User: What surface does this nanobody cover on its target, an HTH LytTR-type domain-containing protein from Porphyromonas?
Target: MVVYKKSCHKEYMIVDFYDQICCLLGDSHRVYIIYNDFTVRSLPLSIEIAQEITRKFYFERINYYTIINTRYFQRVKSCRMLELKNGMKFKVSRRKWHLFKE
Starting nanobody: QVQLVESGGGLVQAGDSLRLSCAASGRSVSDYDMGWFRQALGKEREFVAVILGGRGRRYYTDSVKGRFTISRDNAKNTVYLQMNSLKPEDTAVYYCARDDGGDGGGFVLQRAYDYWGQGTQVTVSS

The two are predicted to dock like this:
Amino acid sequence: MVVYKKSCHKEYMIVDFYDQICCLLGDSHRVYIIYNDFTVRSLPLSIEIAQEITRKFYFERINYYTIINTRYFQRVKSCRMLELKNGMKFKVSRRKWHLFKE
Amino acid sequence: QVQLVESGGGLVQAGDSLRLSCAASGRSVSDYDMGWFRQALGKEREFVAVILGGRGRRYYTDSVKGRFTISRDNAKNTVYLQMNSLKPEDTAVYYCARDDGGDGGGFVLQRAYDYWGQGTQVTVSS
Repeated sequence: MVVYKKSCHKEYMIVDFYDQICCLLGDSHRVYIIYNDFTVRSLPLSIEIAQEITRKFYFERINYYTIINTRYFQRVKSCRMLELKNGMKFKVSRRKWHLFKE
Repeated sequence: QVQLVESGGGLVQAGDSLRLSCAASGRSVSDYDMGWFRQALGKEREFVAVILGGRGRRYYTDSVKGRFTISRDNAKNTVYLQMNSLKPEDTAVYYCARDDGGDGGGFVLQRAYDYWGQGTQVTVSS
């Protein structure tokens, strides 16, 4: 689950779920959660709120519509392209590119 | 210009199956991310399923996983959505879409898609 409120049980469940999430994609209306089992869930929240919720779990916003789980980072390619372990590719904004150059 | 033509919609009862087709003009559907979206009355258009270009990895929204299957027939240049165990909640206009851009994996987002069909109505009565 992406939405988080502090409690012993809820913190435990949120950590377990974050290991299964490859990335979040969205806009001002909805965020889509892409899981490692190829399932997609949607939540009626903005990508800005999703960014705040996921900030402390090694997620990184790389452009206007994409938040990636950095544990799923695979490689970077030319032209500011980033690839995840599930084969998805994303254009990284100029401001964020320095975080992924290797 | 690319054209996408959906067909196969209709009125069915809960528990029934339907198969939607999306016939595409132009280049092979296997070269592009091909998606299905749906829009219920009074709701926003939402992601249903995609088959990615190349090897054809498939993604599904959680409410349809296990019931719906996206597939393609490259010889007919057609994408299919097999819908089993239909529920009243599946009632919507279903749209086929094609993403020509190779710049990112935004396949769940409406704005990532360059071409859209006109839609086909699926109505599931209880």

Advisor: It covers a mostly strand-built surface. With both chains numbered sequentially, not by an antibody scheme, the binder's CDR3 lies over target Leu25, Tyr32, Ile34, Tyr65, Met88 and Lys89. Its CDR2 and neighbouring framework meet the target stretch from Asp37 to Arg41. All structures and binding changes here are computed, with no measurement to confirm them.

User: Each round mutates the binder's best design so far, the template. Is D103Y/G105N predicted to be beneficial, detrimental or neutral?

Advisor: Neutral, so the template stays. In CDR3, Asp103 only grazes target Lys89, and tyrosine finds no lasting contact. Asn105 trades glycine's backbone hydrogen bond with Lys89 for packing against target Phe90, while binder Arg111 gains contact with target Tyr65. Gains and losses may cancel.

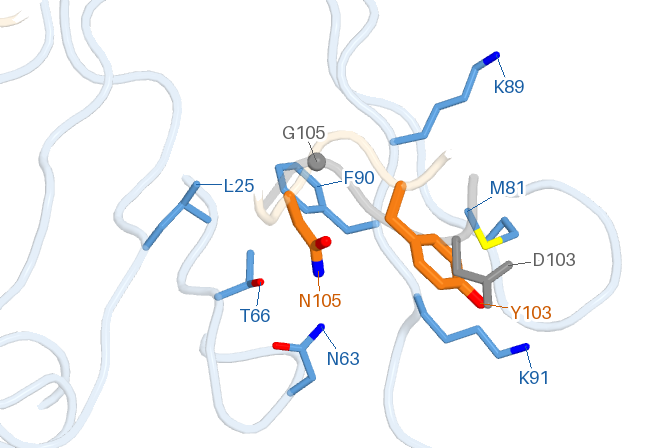
D103Y/G105N near target Lys89 and Phe90, with old side chains gray, new ones orange and target residues blue. In every panel, a dashed line is a polar contact in that particular model; the text follows the consensus of the predictions, so the two can differ.

User: Is predicted binding worse or better with D103T?

Advisor: Neither; it is essentially unchanged. Threonine only brushes target Lys89 and Phe90, much as aspartate brushes Lys89, which suggests a peripheral position. Asp103 stays.

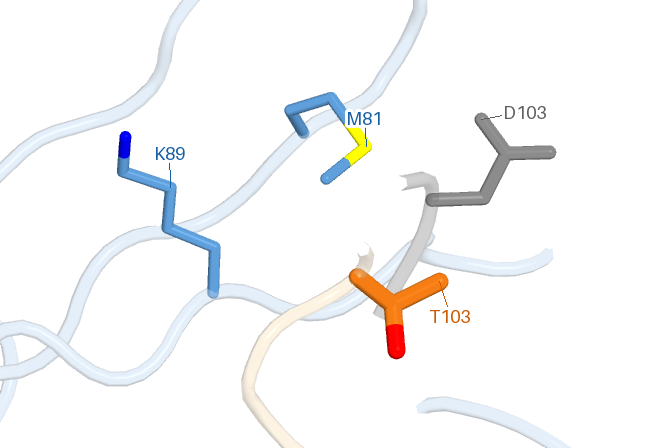
D103T beside target Met81 and Lys89.

User: Will G105S/R111W let the binder engage the target more strongly?

Advisor: Yes, more strongly in the prediction, and this becomes the template. Ser105 hydrogen-bonds to the backbone of target Lys89, in place of glycine's backbone pairing, and adds packing against Phe90. Also in CDR3, Trp111 gives up arginine's salt bridge with target Asp27 to rest against Tyr65. This round cannot divide the credit between them.

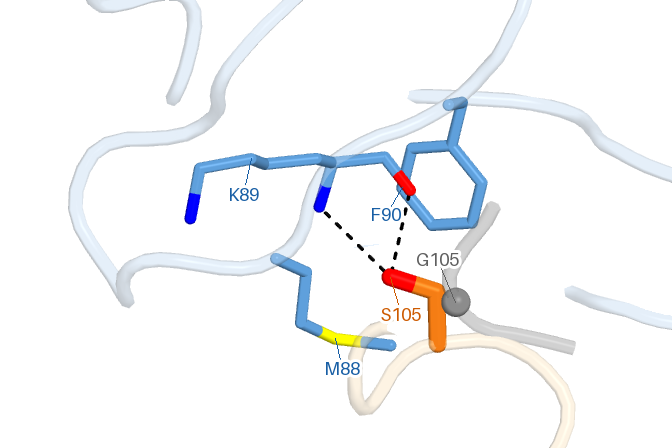
G105S with target Met88, Lys89 and Phe90.

User: Which label fits the prediction for Y59S/V108I: beneficial, detrimental or neutral?

Advisor: Strongly detrimental. In the template, CDR2's Tyr59 lies against target Ile34, Phe38 and Val40, and CDR3's Val108 against Leu25, Tyr32 and Val40. The variant has no reliable modelled placement. Serine removes a broad ring and isoleucine adds bulk, so either could disturb this hydrophobic patch.

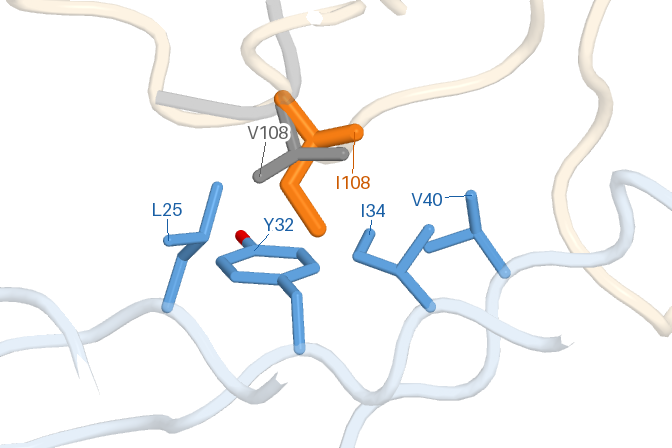
V108I near target Leu25, Tyr32, Ile34 and Val40, with the variant overlaid on the earlier pose.

User: Is binding expected to be worse or better with V108I alone?

Advisor: Far worse, again without a dependable binding position. Valine's space among target Leu25, Tyr32 and Val40 may be too snug for one more carbon. This mutation is enough to cause a large loss, so the effect of Y59S remains unknown.

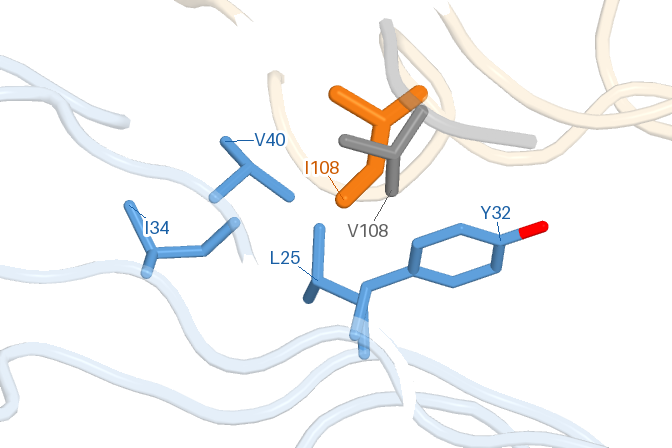
V108I among target Leu25, Tyr32, Ile34 and Val40.

User: Will D33N strengthen the binder's hold?

Advisor: Yes, it is predicted to hold far more strongly, and it joins the template. Neither side chain at this CDR1 position steadily touches the target, so direct contacts don't explain the gain. CDR3 shifts, however: Ser105 adds packing against target Met88 and a backbone pairing with Lys89, and Val108 replaces binder Phe107 against target Ile34. Removing the charge may help the loop settle.

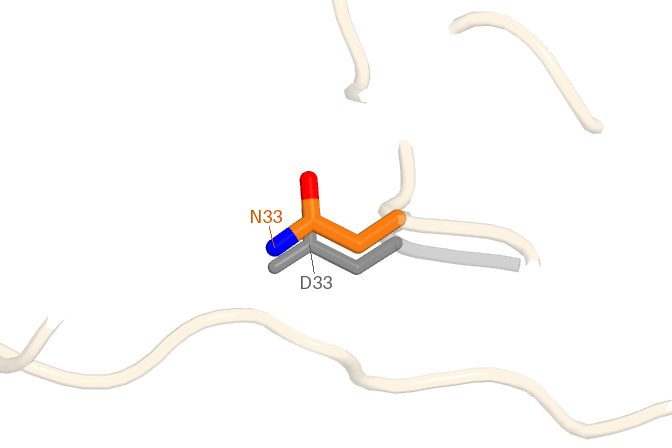
D33N, with no target residue close enough to be drawn.

User: Does G104Y come out beneficial, detrimental or neutral?

Advisor: Neutral in the prediction. CDR3's Gly104 hardly meets target Lys89, whereas tyrosine lies against Phe90. There seems to be room for a ring, but the added contact brings no clear benefit, so glycine stays.

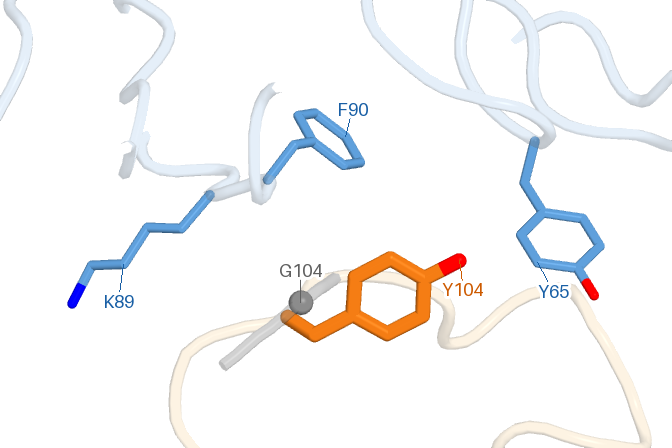
G104Y near target Tyr65, Lys89 and Phe90.

User: Is computed binding worse or better with V108N?

Advisor: Much worse, with no trustworthy placement on the target. Val108 now sits among target Leu25, Tyr32, Ile34 and Val40, where a polar amide would probably be buried without good hydrogen-bond partners. Together with the isoleucine result, this suggests the site selects for both shape and hydrophobicity.

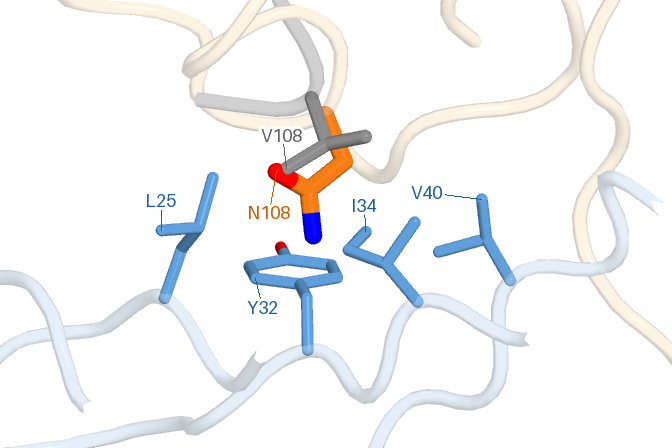
V108N near target Leu25, Tyr32, Ile34 and Val40, with the variant superimposed on the earlier pose.

User: Will S105Q make the binder engage more strongly?

Advisor: No, less strongly, according to the prediction. Serine packs against target Met88 and Phe90 and hydrogen-bonds to the Lys89 backbone. Glutamine loses all this and bonds to target Tyr65 instead, while binder Leu109 picks up target Gly26. The longer side chain probably cannot fit where serine does.

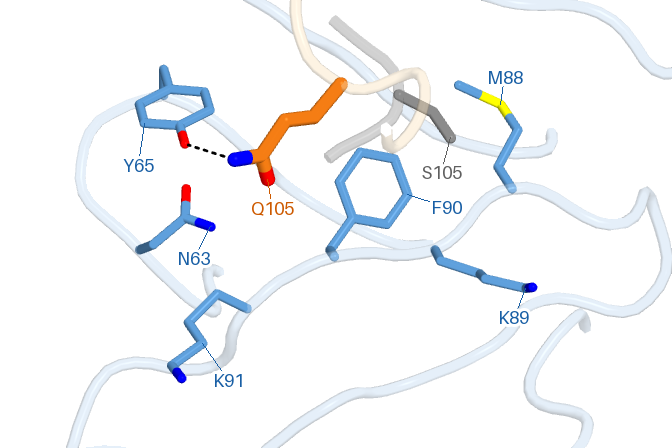
S105Q with target Tyr65, Met88, Lys89 and Phe90.

User: How would you label S105G: beneficial, detrimental or neutral?

Advisor: Strongly detrimental, as modelled. Glycine keeps the backbone pairing with target Lys89 but loses serine's additional hydrogen bond and its packing against Met88 and Phe90. This isolates serine's value in the current template, and suggests that smallness alone is not enough.

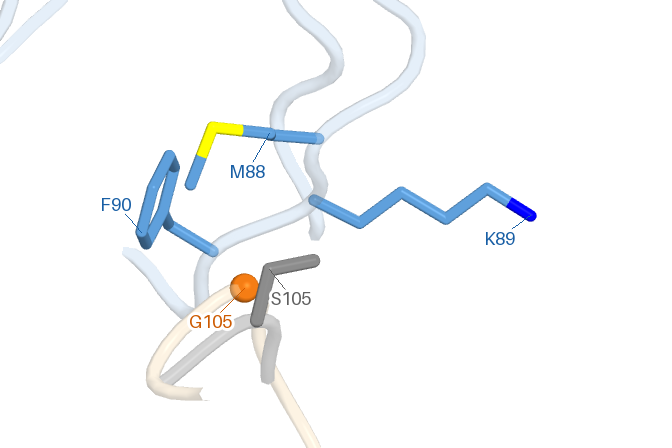
S105G beside target Met88, Lys89 and Phe90.

User: Does R57G make predicted binding worse or better?

Advisor: Far worse. Arg57 in CDR2 lies against target Phe38, and glycine has no side chain to replace it. Binder Phe107 regains target Ile34, evidently without compensating. Arginine's long chain and flat, charged tip can both suit an aromatic ring, which may explain the loss.

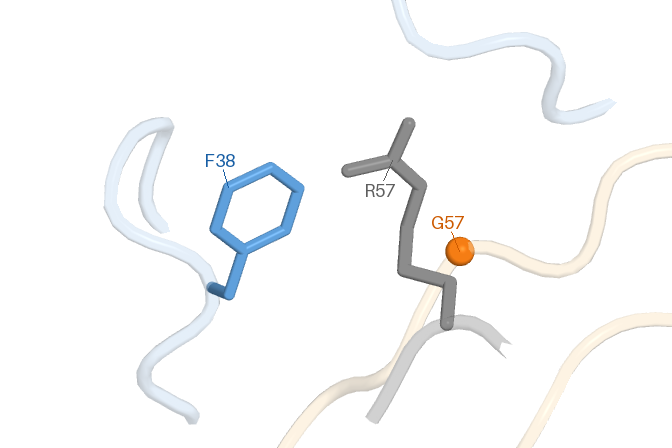
R57G next to target Phe38.

User: Will L109D give a tighter hold on the target?

Advisor: No, a much weaker one is predicted, and the binder's position becomes uncertain. CDR3's Leu109 rests against target Leu25, Tyr32 and Tyr65. Aspartate would put a charge on that largely nonpolar surface, close to the target's likewise negative Asp27.

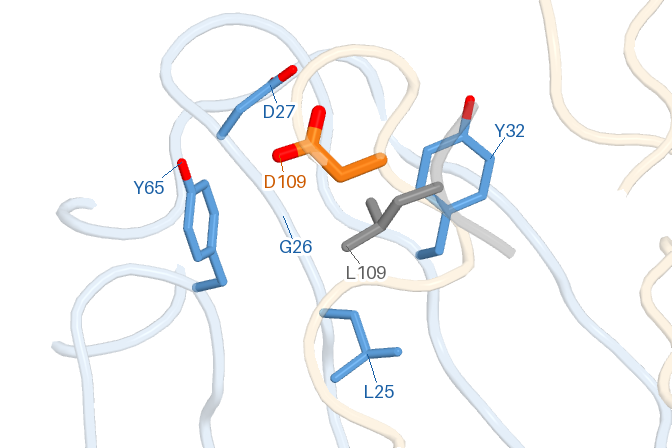
L109D near target Leu25, Asp27, Tyr32 and Tyr65.

User: Is the opposite charge, L109R, beneficial, detrimental or neutral?

Advisor: Strongly detrimental in the prediction. Arginine touches target Asp27 and Tyr65 but loses Leu25 and Tyr32. Binder Ser105 also loses its backbone pairing with target Lys89, and Val108 its contact with Ile34. Since both charges fare badly, leucine's nonpolar packing is probably what matters.

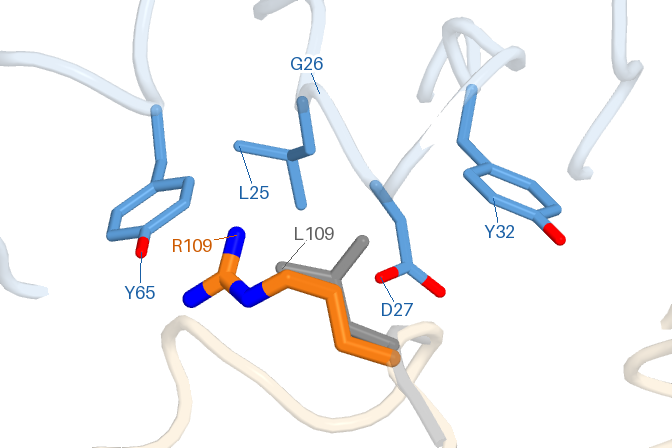
L109R near target Leu25, Asp27, Tyr32 and Tyr65.

User: Is binding worse or better with R57G/S105G together?

Advisor: Far worse as computed, and no convincing arrangement emerges. The pair removes the side chain covering target Phe38 and the one meeting Met88, Lys89 and Phe90. Each removal is costly alone, and combining them offers no rescue.

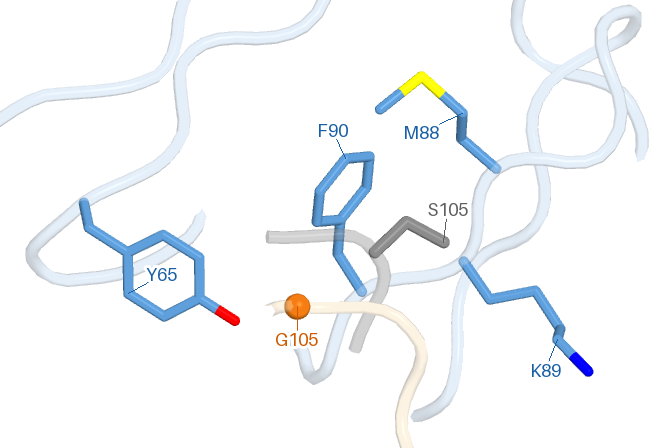
S105G near target Tyr65, Met88, Lys89 and Phe90, with the variant laid over the earlier pose.

User: Will S105Y let the binder engage more strongly?

Advisor: No, much less strongly in the prediction. Tyrosine reaches target Tyr65 and Phe90 but gives up Met88 and the hydrogen bonds to Lys89. Binder Leu109 gains target Gly26 and Trp111 bonds to Asp27, while Val108 loses Ile34. Like glutamine, the ring seems to displace the loop.

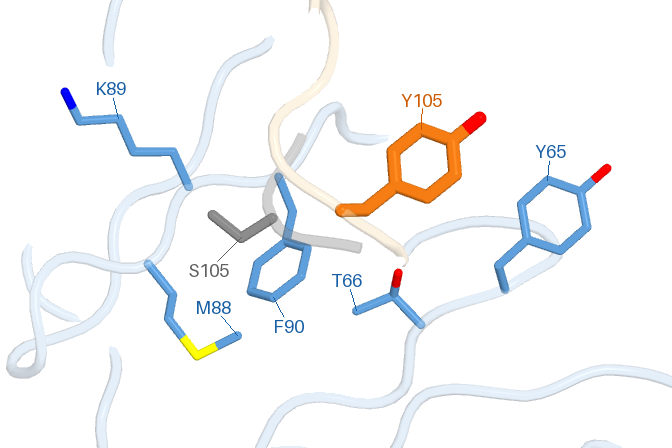
S105Y with target Tyr65, Met88, Lys89 and Phe90.

User: Is R57F expected to be beneficial, detrimental or neutral?

Advisor: Strongly detrimental. Phenylalanine might seem a natural replacement for arginine against target Phe38, yet the variant cannot be placed with confidence. As glycine also loses heavily, arginine's reach, flexibility or charge may be needed, though the contacts don't say which.

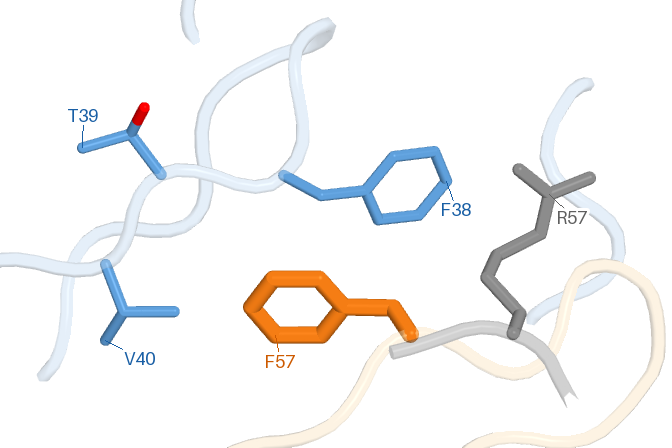
R57F beside target Phe38, Thr39 and Val40.

User: Is modelled binding worse or better with F107Y?

Advisor: Neither; it is about the same. Both rings pack against target Met88 from CDR3, so the hydroxyl seems to be simply tolerated. Binder Arg57 gains a hydrogen bond to the backbone of target Asn86, without clear benefit. Phe107 stays.

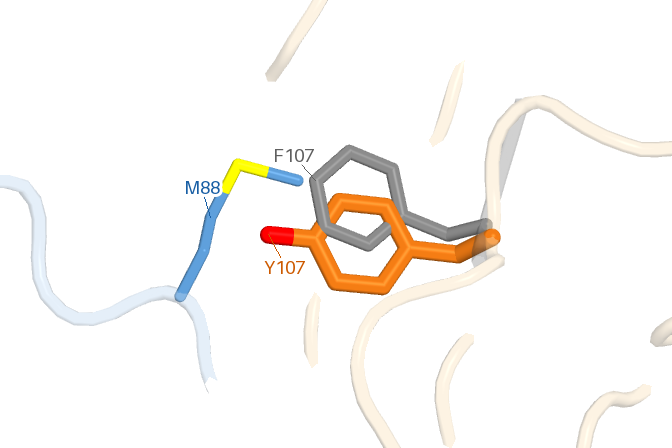
F107Y against target Met88.

User: Will G106Y strengthen engagement with the target?

Advisor: Yes, stronger binding is predicted, and this becomes the template. CDR3's Gly106 only skims target Leu25. Tyrosine packs against Leu25, Tyr65 and Phe90 and hydrogen-bonds to Asn63 and Thr66, apparently filling a hydrophobic space with polar partners for its hydroxyl. That seems to outweigh binder Ser105 losing its backbone pairing with target Lys89 and Leu109 losing Leu25.

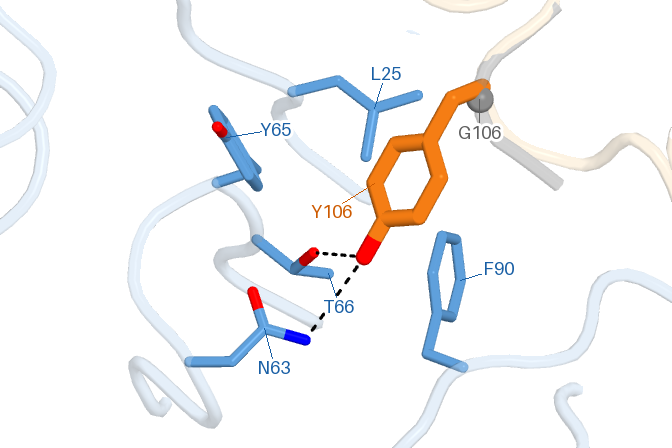
G106Y among target Leu25, Asn63, Tyr65, Thr66 and Phe90.

User: Which label does the prediction give S105L/Y106G: beneficial, detrimental or neutral?

Advisor: Strongly detrimental. Leu105 meets target Tyr65 instead of Met88, Lys89 and Phe90, and Gly106 keeps none of tyrosine's contacts. Binder Phe107 gains target Ile34 and Trp111 bonds to Asp27, but that appears a poor exchange. Earlier rounds suggest both mutations contribute, although their shares cannot be separated.

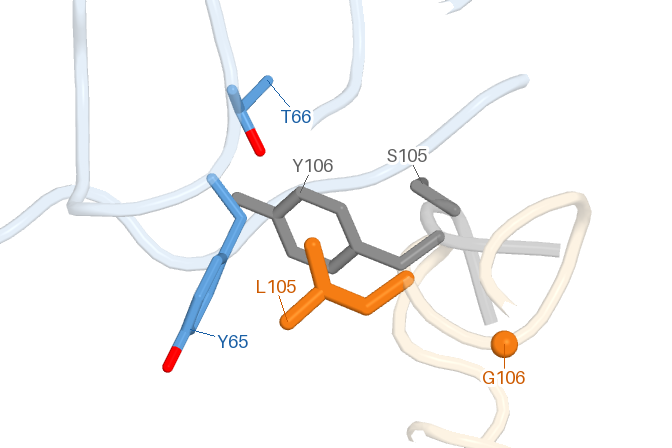
S105L/Y106G near target Tyr65 and Thr66, with the old binder overlaid on the new pose.

User: Which design is best overall?

Advisor: The one carrying D33N/G105S/G106Y/R111W. It is predicted to bind far better than the starting nanobody, with a confidently modelled interface.
Final sequence: QVQLVESGGGLVQAGDSLRLSCAASGRSVSDYNMGWFRQALGKEREFVAVILGGRGRRYYTDSVKGRFTISRDNAKNTVYLQMNSLKPEDTAVYYCARDDGGDGSYFVLQWAYDYWGQGTQVTVSS

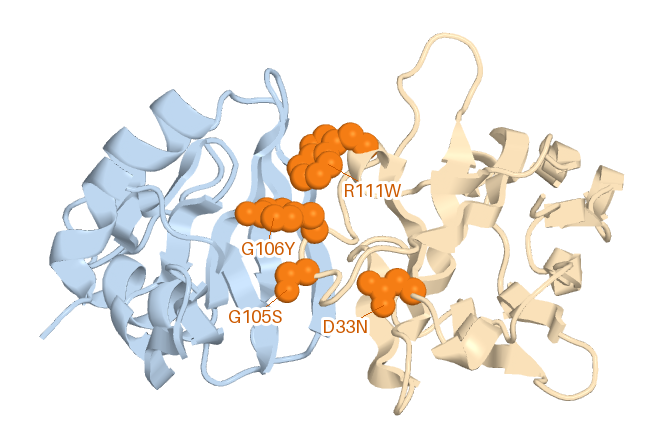
The whole final complex, with the target pale blue, the binder pale orange and side chains that differ from the start as orange spheres.

User: So what does this target want from a binder?

Advisor: The predictions favor a closely fitted CDR3. Binder position 108 wants valine among target Leu25, Tyr32, Ile34 and Val40, with nonpolar leucine beside it at 109. Position 105 prefers serine, small yet able to bond to the target's Lys89 backbone, and 106 prefers tyrosine, combining packing with hydrogen bonds to target Asn63 and Thr66. Either phenylalanine or tyrosine serves at 107, while the mutations at 103 and 104 change little. Trp111 rests on target Tyr65, though its own contribution is never isolated.

Outside CDR3, the predictions favor arginine at 57 against target Phe38, and asparagine over aspartate at 33, probably for an indirect reason. Binder Tyr59 covers target Ile34, Phe38 and Val40. In the framework, Tyr60 pairs with the target backbone, and Asp62 and Lys65 form salt bridges with target Arg41 and Asp37, though none of these is mutated alone.

The changes they disfavor are added bulk or polarity at 108, either charge at 109, glycine or large side chains at 105, and glycine or phenylalanine at 57.